Nanobody design against a four helix bundle protein from Luteitalea

A methionine on one of the target's helices stood out at this site, its flexible, oily side chain a meeting point for the nanobody's CDR1 and CDR3 loops. The target was a four helix bundle protein from Luteitalea, possibly a single domain of it. All structures and binding effects here were computed, and none was tested experimentally.

Target sequence: MSELPRQDLVARARVFSVRLLKVCEGLFRDPGCSRRFVENLAAAGTAIGQNLSEAQSSMSRRQMAQCYRVALRESREARHSLQIVHDLHKGDASEVAWLAGEANEFIAMLVTSVRRLDEPADRDGSLR

Starting binder: EVQLQASGGGLVQAGGSLRLSCAASGSILSFRSTAWYRQSPGKERELVAKSRYGLTEYADSVKGRFTISNDAAKNTVDLQMNSLKPEDTAVYYCNAVVLRGSIDSFYYEDVWGQGTQVTVSS

The predicted pose of the binder on its target:
């Protein structure tokens, strides 16, 4: 099976952020949703792409790993908050499920990347 | 490459239970979706249960009796089958769409396991 073309993860995170903010717009109009909760969800979810973008411009393995660790933390926070939204039966259910699934995939990719960067690196400094 | 291995089939009396397990071998980052299908002789393969984005979907004939789940520690997809009926007799196949690769070069692979026979006697 041939490998699919590489994906721009930053662009994928931007799509996630746009769809997240559209869900958040509806949640802001829901009197049963805490405004602070929705603001925190929106902040966490949009920070994923910001940190992935910063990691692309990093000059060192250490700086890249720090950006990935922040993105991972934000992805976990976003997933948790989206699970709460789902459990409250708020928002468009299919959109909330899609967003939680995307956050889960960001987590999976970032866990692997942080783990590789935390292993003893080969001496050419390449990411593995 | 990812391979799926289904197990847990067998002969069981009507009203009984079986738990099917589908283990993924190889390196995966995550399951995007998982499913169980079944095929009786002379019929087309039909969807039994599917899980995607945390949402589950079941064929009407198995709702309330079957439960699809994942075991992340074992990298398996399971199907708990309760209150089995002779009509559930079939070869059961697991299917998954898996996320593979790395953060810089990720991709999805649609993989199928070999069938496992479930026979429910009256």
């Amino acid at each position: 099976m041939s490998e699919l073309p590489r994906q721009d993860l930053v662009a994928r995170a931007r799509v996630f952020s746009v769809r997240l903010l559209k869900v958040c717009e509806g949640l802001f109009r829901d009197p049963g949703c805490s405004r602070r909760f929705v603001e925190n969800l929106a902040a966490a979810g949009t920070a994923i792409g910001q940190n992935l973008s910063e990691a692309q411009s990093s000059m060192s393995r250490r700086q890249m790993a720090q950006c990935y660790r922040v993105a991972l933390r934000e992805s976990r926070e976003a997933r948790h908050s989206l699970q709460i939204v789902h459990d409250l039966h708020k928002g468009d259910a299919s959109e909330v499920a899609w967003l939680a699934g995307e956050a889960n995939e960001f987590i999976a990719m970032l866990v692997t990347s942080v783990r590789r960067l935390d292993e003893p690196a080969d001496r050419d400094g390449s990411l593995r | 490459e990812v391979q799926l291995q289904a197990s847990g089939g067998g002969l069981v009396q009507a009203g009984g239970s079986l738990r099917l397990s589908c283990a993924a071998s190889g390196s995966i980052l995550s399951f995007r979706s998982t499913a169980w299908y079944r095929q009786s002789p002379g019929k087309e393969r039909e969807l039994v249960a599917k899980s995607r984005y945390g949402l589950t979907e079941y064929a009407d004939s198995v709702k309330g009796r079957f439960t699809i789940s994942n075991d992340a520690a074992k990298n398996t997809v399971d199907l708990q089958m309760n209150s089995l009926k002779p009509e559930d007799t079939a070869v059961y196949y697991c299917n998954a769409v898996v996320l593979r690769g790395s953060i810089d070069s990720f991709y999805y692979e649609d993989v199928w396991g070999q069938g496992t026979q479930v026979t429910v006697s009256s």

Numbering runs sequentially along each chain and follows no antibody scheme. The methionine was the target's M109, and the binder's L29, I103 and F106 rested against it. Nearby, the binder's R32 formed salt bridges with the target's E102 and E105. Every mutation was made in the binder, on the best design so far.

Variant 1. Y53F with D104E was expected to leave binding about as it was. In CDR2, Y53 had lain against the target's W98 and G101, while phenylalanine, lacking the hydroxyl, lay against G101 and N104. Either acid at CDR3 position 104 only grazed the target, around R6 and Y68. The starting design remained the best so far.

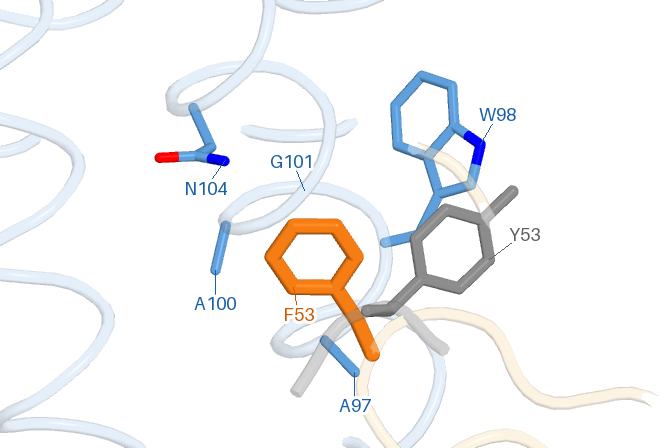
Y53F near the target's W98, G101 and N104, with the old side chain gray, the new one orange and target residues blue. Here and below, any dashes link polar atoms that lie close in one sampled model; the discussion ignores those that don't recur across predictions.

Variant 2. I28V with F106W on the target: probable impairment. I28 in CDR1 had made no lasting contact, whereas F106 in CDR3 had nestled against the target's Q7, L9 and M109. The variant could not be placed reliably. The larger ring was a plausible cause, though the two mutations were not separated, and neither was kept.

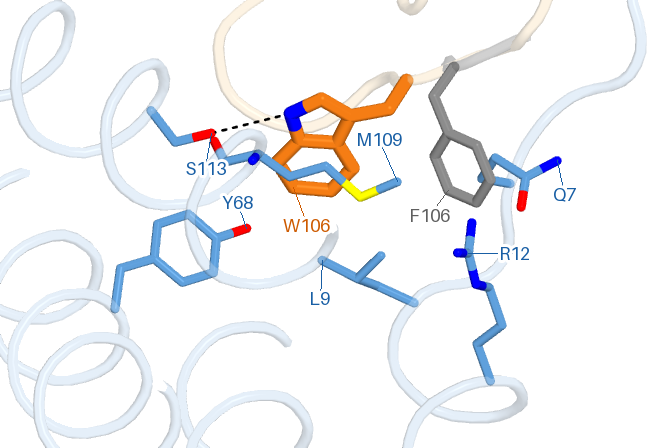
F106W beside the target's Q7, L9 and M109.

Variant 3. Change: I103V, F106W and Y108I. Predicted hold on the target: far looser. I103 had filled a hydrophobic patch formed by the target's L9, Y68, M109 and L110, and Y108 had hydrogen bonded to its R12 and E105. Valine is shorter, and isoleucine has no hydroxyl. With F106 enlarged as well and no dependable pose, the loss could not be assigned to one mutation. All were dropped.

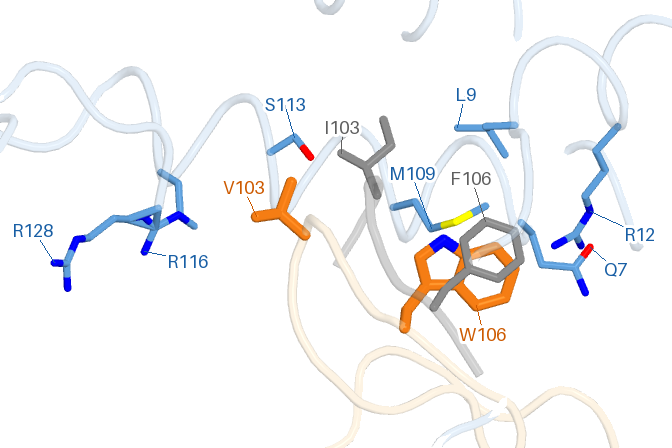
I103V and F106W laid onto the earlier design's pose, near the target's L9, M109 and S113.

Variant 4. S105A was expected to improve binding. This CDR3 serine had leaned on the target's R6, while alanine merely brushed its L4. Elsewhere, the binder's L55 gained the target's S94, and F106 lost its Q7. These contacts did not explain the gain, although removing the hydroxyl may have let the loop settle differently. S105A was carried forward in the new best design so far.

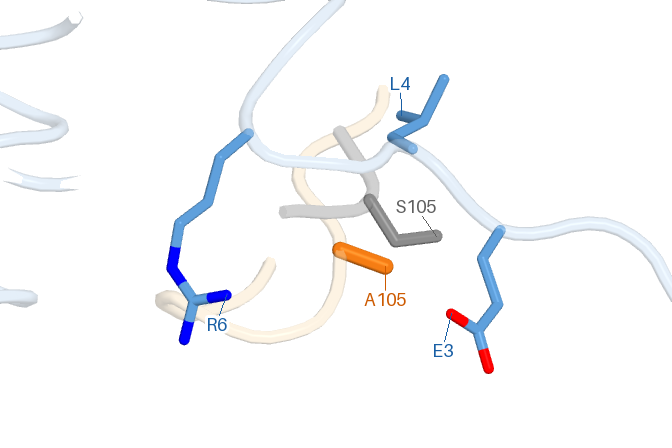
S105A near the target's E3, L4 and R6.

Variant 5. F106W on the target: probable severe impairment. Phenylalanine now sat against the target's L9, M109 and T112, and with tryptophan no convincing complex emerged. This isolated mutation suggested that the larger ring did not fit with the rest of the loop as it then stood. It was set aside.

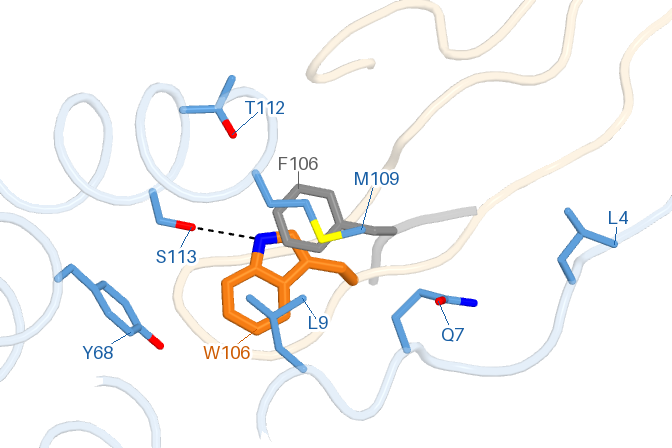
F106W among the target's L9, M109 and T112.

Variant 6. Change: L29Y, Y53F and Y107N. Modeled hold on the target: much looser. L29 in CDR1 had touched the target's T112, Y53 had covered its A97, W98 and G101, and Y107 had skimmed its L4. The variant added bulk in CDR1 and took a ring out of CDR3, but its placement was too uncertain to show which mattered. It was not kept.

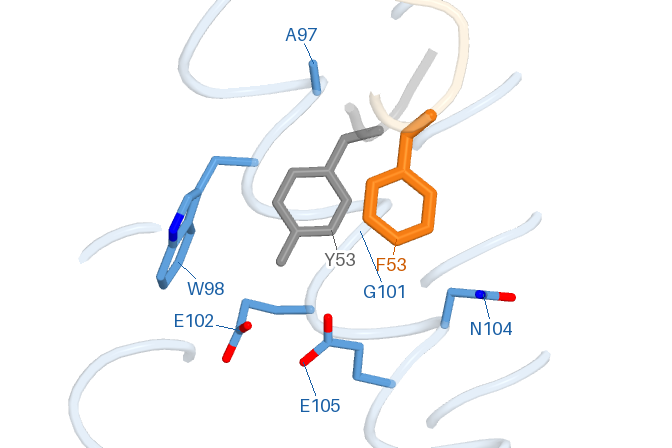
Y53F laid onto the earlier design's pose, near the target's A97, W98 and G101.

Variant 7. I103P with Y108W was expected to weaken binding greatly. I103 had been resting on the target's Y68, S113, R116 and L117. Proline has less reach and constrains the backbone, while tryptophan lacks the hydroxyl that Y108 could offer the target's R12 and E105. Either might have accounted for the absence of a credible pose, and both were discarded.

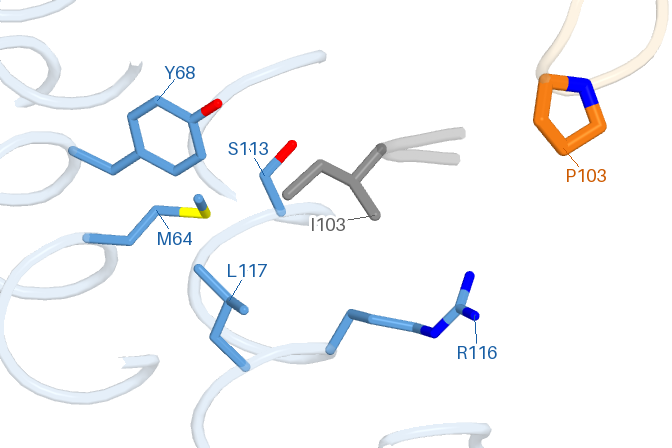
I103P laid onto the earlier design's pose, near the target's Y68, S113, R116 and L117.

Variant 8. F106M on the target: probable major impairment. Methionine kept the position hydrophobic but gave up the flat, rigid ring that had met the target's L9, M109 and T112. No reliable binding mode was found, which suggested that shape mattered here along with oiliness. Phenylalanine stayed.

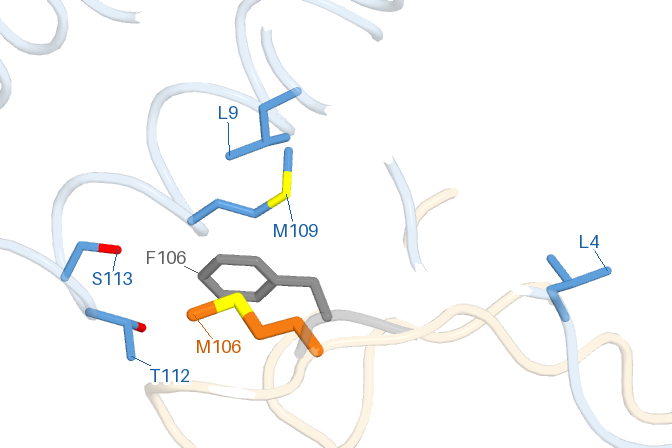
F106M beside the target's L9, M109 and T112.

Variant 9. Change: S30G and S102T. Computed hold on the target: far looser. S30 in CDR1 had only skirted the target's N104, E105 and A108, and S102 in CDR3 its T112. Such light contacts did not explain why the variant had no trustworthy pose. Glycine's flexibility or threonine's branching may have altered a loop, and both serines were retained.

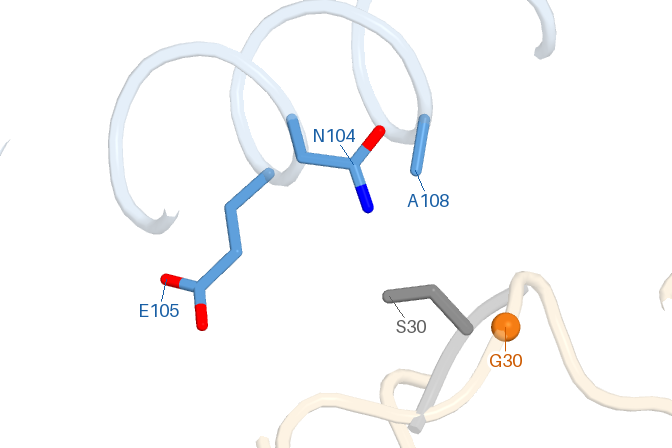
S30G near the target's N104, E105 and A108.

Variant 10. Y107F was expected to weaken binding. Tyrosine had just reached the target's L4, whereas phenylalanine settled against its E3, and the binder's I103 lost the target's Y68. Removing the hydroxyl may therefore have disturbed packing elsewhere in CDR3. The mutation was not adopted.

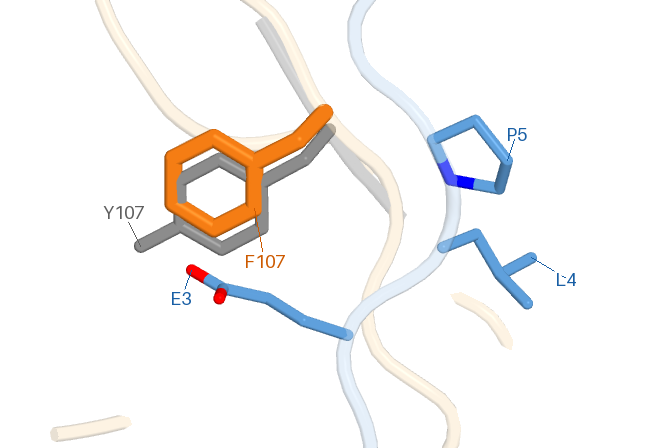
Y107F near the target's E3, L4 and P5.

Variant 11. Y107N on the target: probable large impairment. A small amide replaced the ring, and the complex could no longer be modeled with confidence. The faint contact with the target's L4 seemed too little to explain this. Since phenylalanine had cost less, both ring and hydroxyl may have supported the loop's shape. Tyrosine stayed.

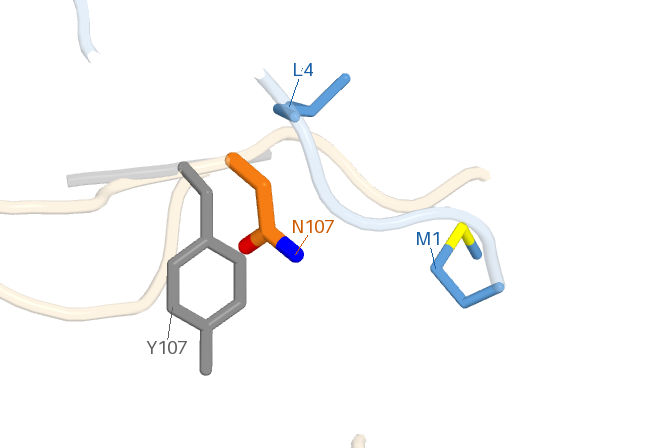
Y107N near the target's M1 and L4.

Variant 12. Change: L29F and Y53D. Predicted hold on the target: much looser. A bulky ring replaced the leucine beside the target's T112, and a short acid replaced the ring over its A97, W98 and G101. Aspartate seemed poorly suited to that largely nonpolar surface, but without a firm pose the two effects could not be told apart. Neither mutation was retained.

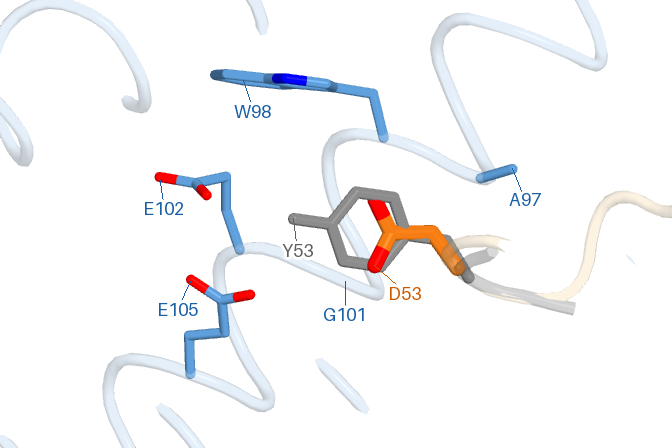
Y53D laid onto the earlier design's pose, near the target's A97, W98 and G101.

Variant 13. D104N was expected to weaken binding. Aspartate had no persistent partner, while asparagine made a backbone hydrogen bond with the target's R6. The binder's Y108 also gained the target's R12, but Y53 lost its A97 and I103 its Y68. The lost packing, or the lost negative charge near R6, may have outweighed the new bond. Aspartate was kept.

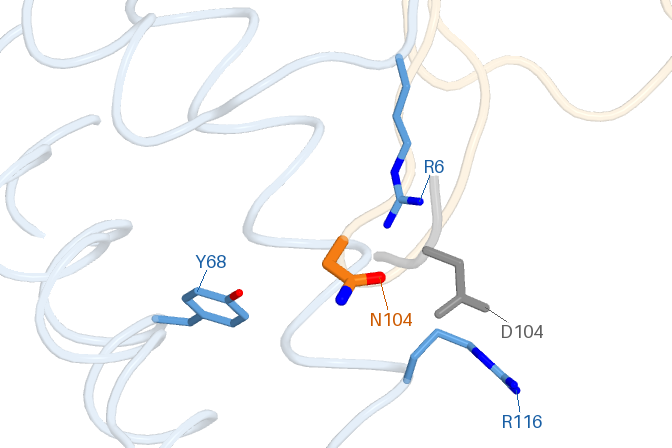
D104N near the target's R6, Y68 and R116.

Variant 14. F106W with Y108I on the target: probable improvement. The pose shifted, and W106 spread across the target's Q7, D8, L9, R12 and M109, with a backbone hydrogen bond to Q7. I108 gave up tyrosine's bonds to the target's R12 and E105 and found no stable partner. The binder's I103 gained the target's L9, M109 and L110 while losing L117, and R32 lost its salt bridge to E102. Since F106W alone had been strongly disfavored in this same background, the smaller residue at 108 probably made room for it, although Y108I was never tried alone. Both mutations entered the best design so far.

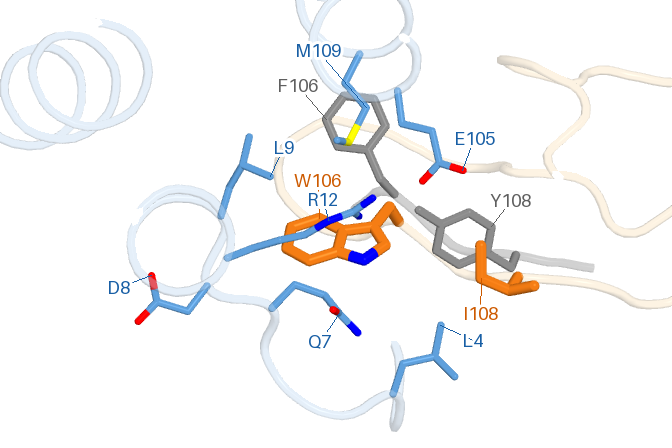
F106W and Y108I near the target's Q7, L9, R12, E105 and M109.

Variant 15. Change: I103V. Modeled hold on the target: far looser. Valine still met the target's L9, Y68, M109 and S113, but it lost L110 and the pose moved. One carbon fewer apparently left this patch underfilled. That might also help explain variant 3, which carried the same mutations at 106 and 108 but still had S105. Isoleucine stayed.

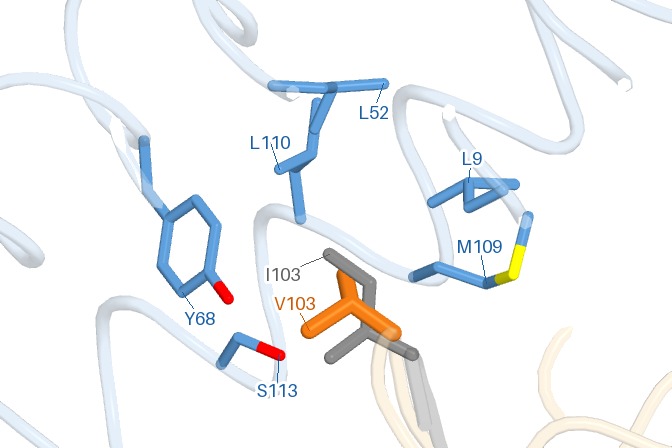
I103V among the target's L9, Y68, M109 and L110.

Variant 16. L29V, Y53F and G54I were together expected to improve binding. In a shifted pose, V29 sat snugly on the target's A108 and T112, which leucine had only brushed. F53 left the target's A97 and W98 for R79, Q83, A100 and N104, while keeping G101. I54 reached the target's H86 and A97, where glycine had offered no side chain. The binder's R32 regained the salt bridge to E102, its L99 moved from the target's E105 to M109, and its I103 lost the target's L9 and Y68. Broader nonpolar coverage plausibly helped, but no single mutation could be credited. All three were kept.

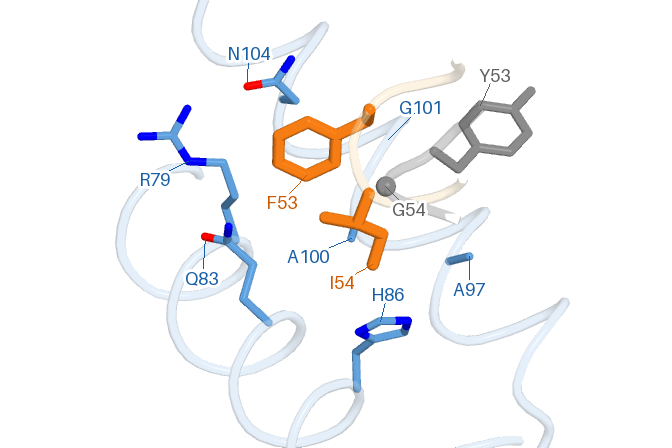
Y53F and G54I against the target's R79, Q83, H86, A97 and G101.

That variant was the best overall, carrying L29V, Y53F, G54I, S105A, F106W and Y108I. It was predicted to bind far better than the starting design, with a confidently modeled interface.

Final binder: EVQLQASGGGLVQAGGSLRLSCAASGSIVSFRSTAWYRQSPGKERELVAKSRFILTEYADSVKGRFTISNDAAKNTVDLQMNSLKPEDTAVYYCNAVVLRGSIDAWYIEDVWGQGTQVTVSS

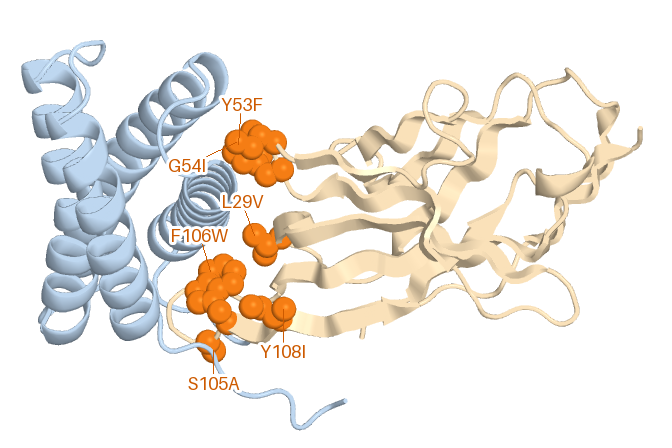
The whole final complex, with the target pale blue, the binder pale orange and side chains that differ from the start as orange spheres.

For this target, the predictions favored a hydrophobic CDR3 suited to the surface around M109. Binder position 106 called for an aromatic ring against the target's Q7, L9, M109 and T112, with tryptophan favored only alongside isoleucine at 108. Position 103 preferred isoleucine, which finally rested on the target's S113, R116 and L117. Alanine was favored at 105, tyrosine at 107 along the target's L4, P5 and R6, and aspartate at 104, which ended in a salt bridge with R6.

Outside CDR3, the predictions favored, as a group, a compact hydrophobic residue at binder position 29 and a ring followed by an aliphatic side chain at 53 and 54, spanning the target's G101, A97 and H86. The binder's R32 paired with the target's E102 and E105, though it was never varied. The single mutations to avoid were valine at 103, asparagine at 104, methionine at 106, tryptophan at 106 while Y108 remained, and phenylalanine or asparagine at 107. Aromatics at 29, glycine at 30, aspartate at 53, threonine at 102, proline at 103 and tryptophan at 108 were suspect too, but each appeared only in combination.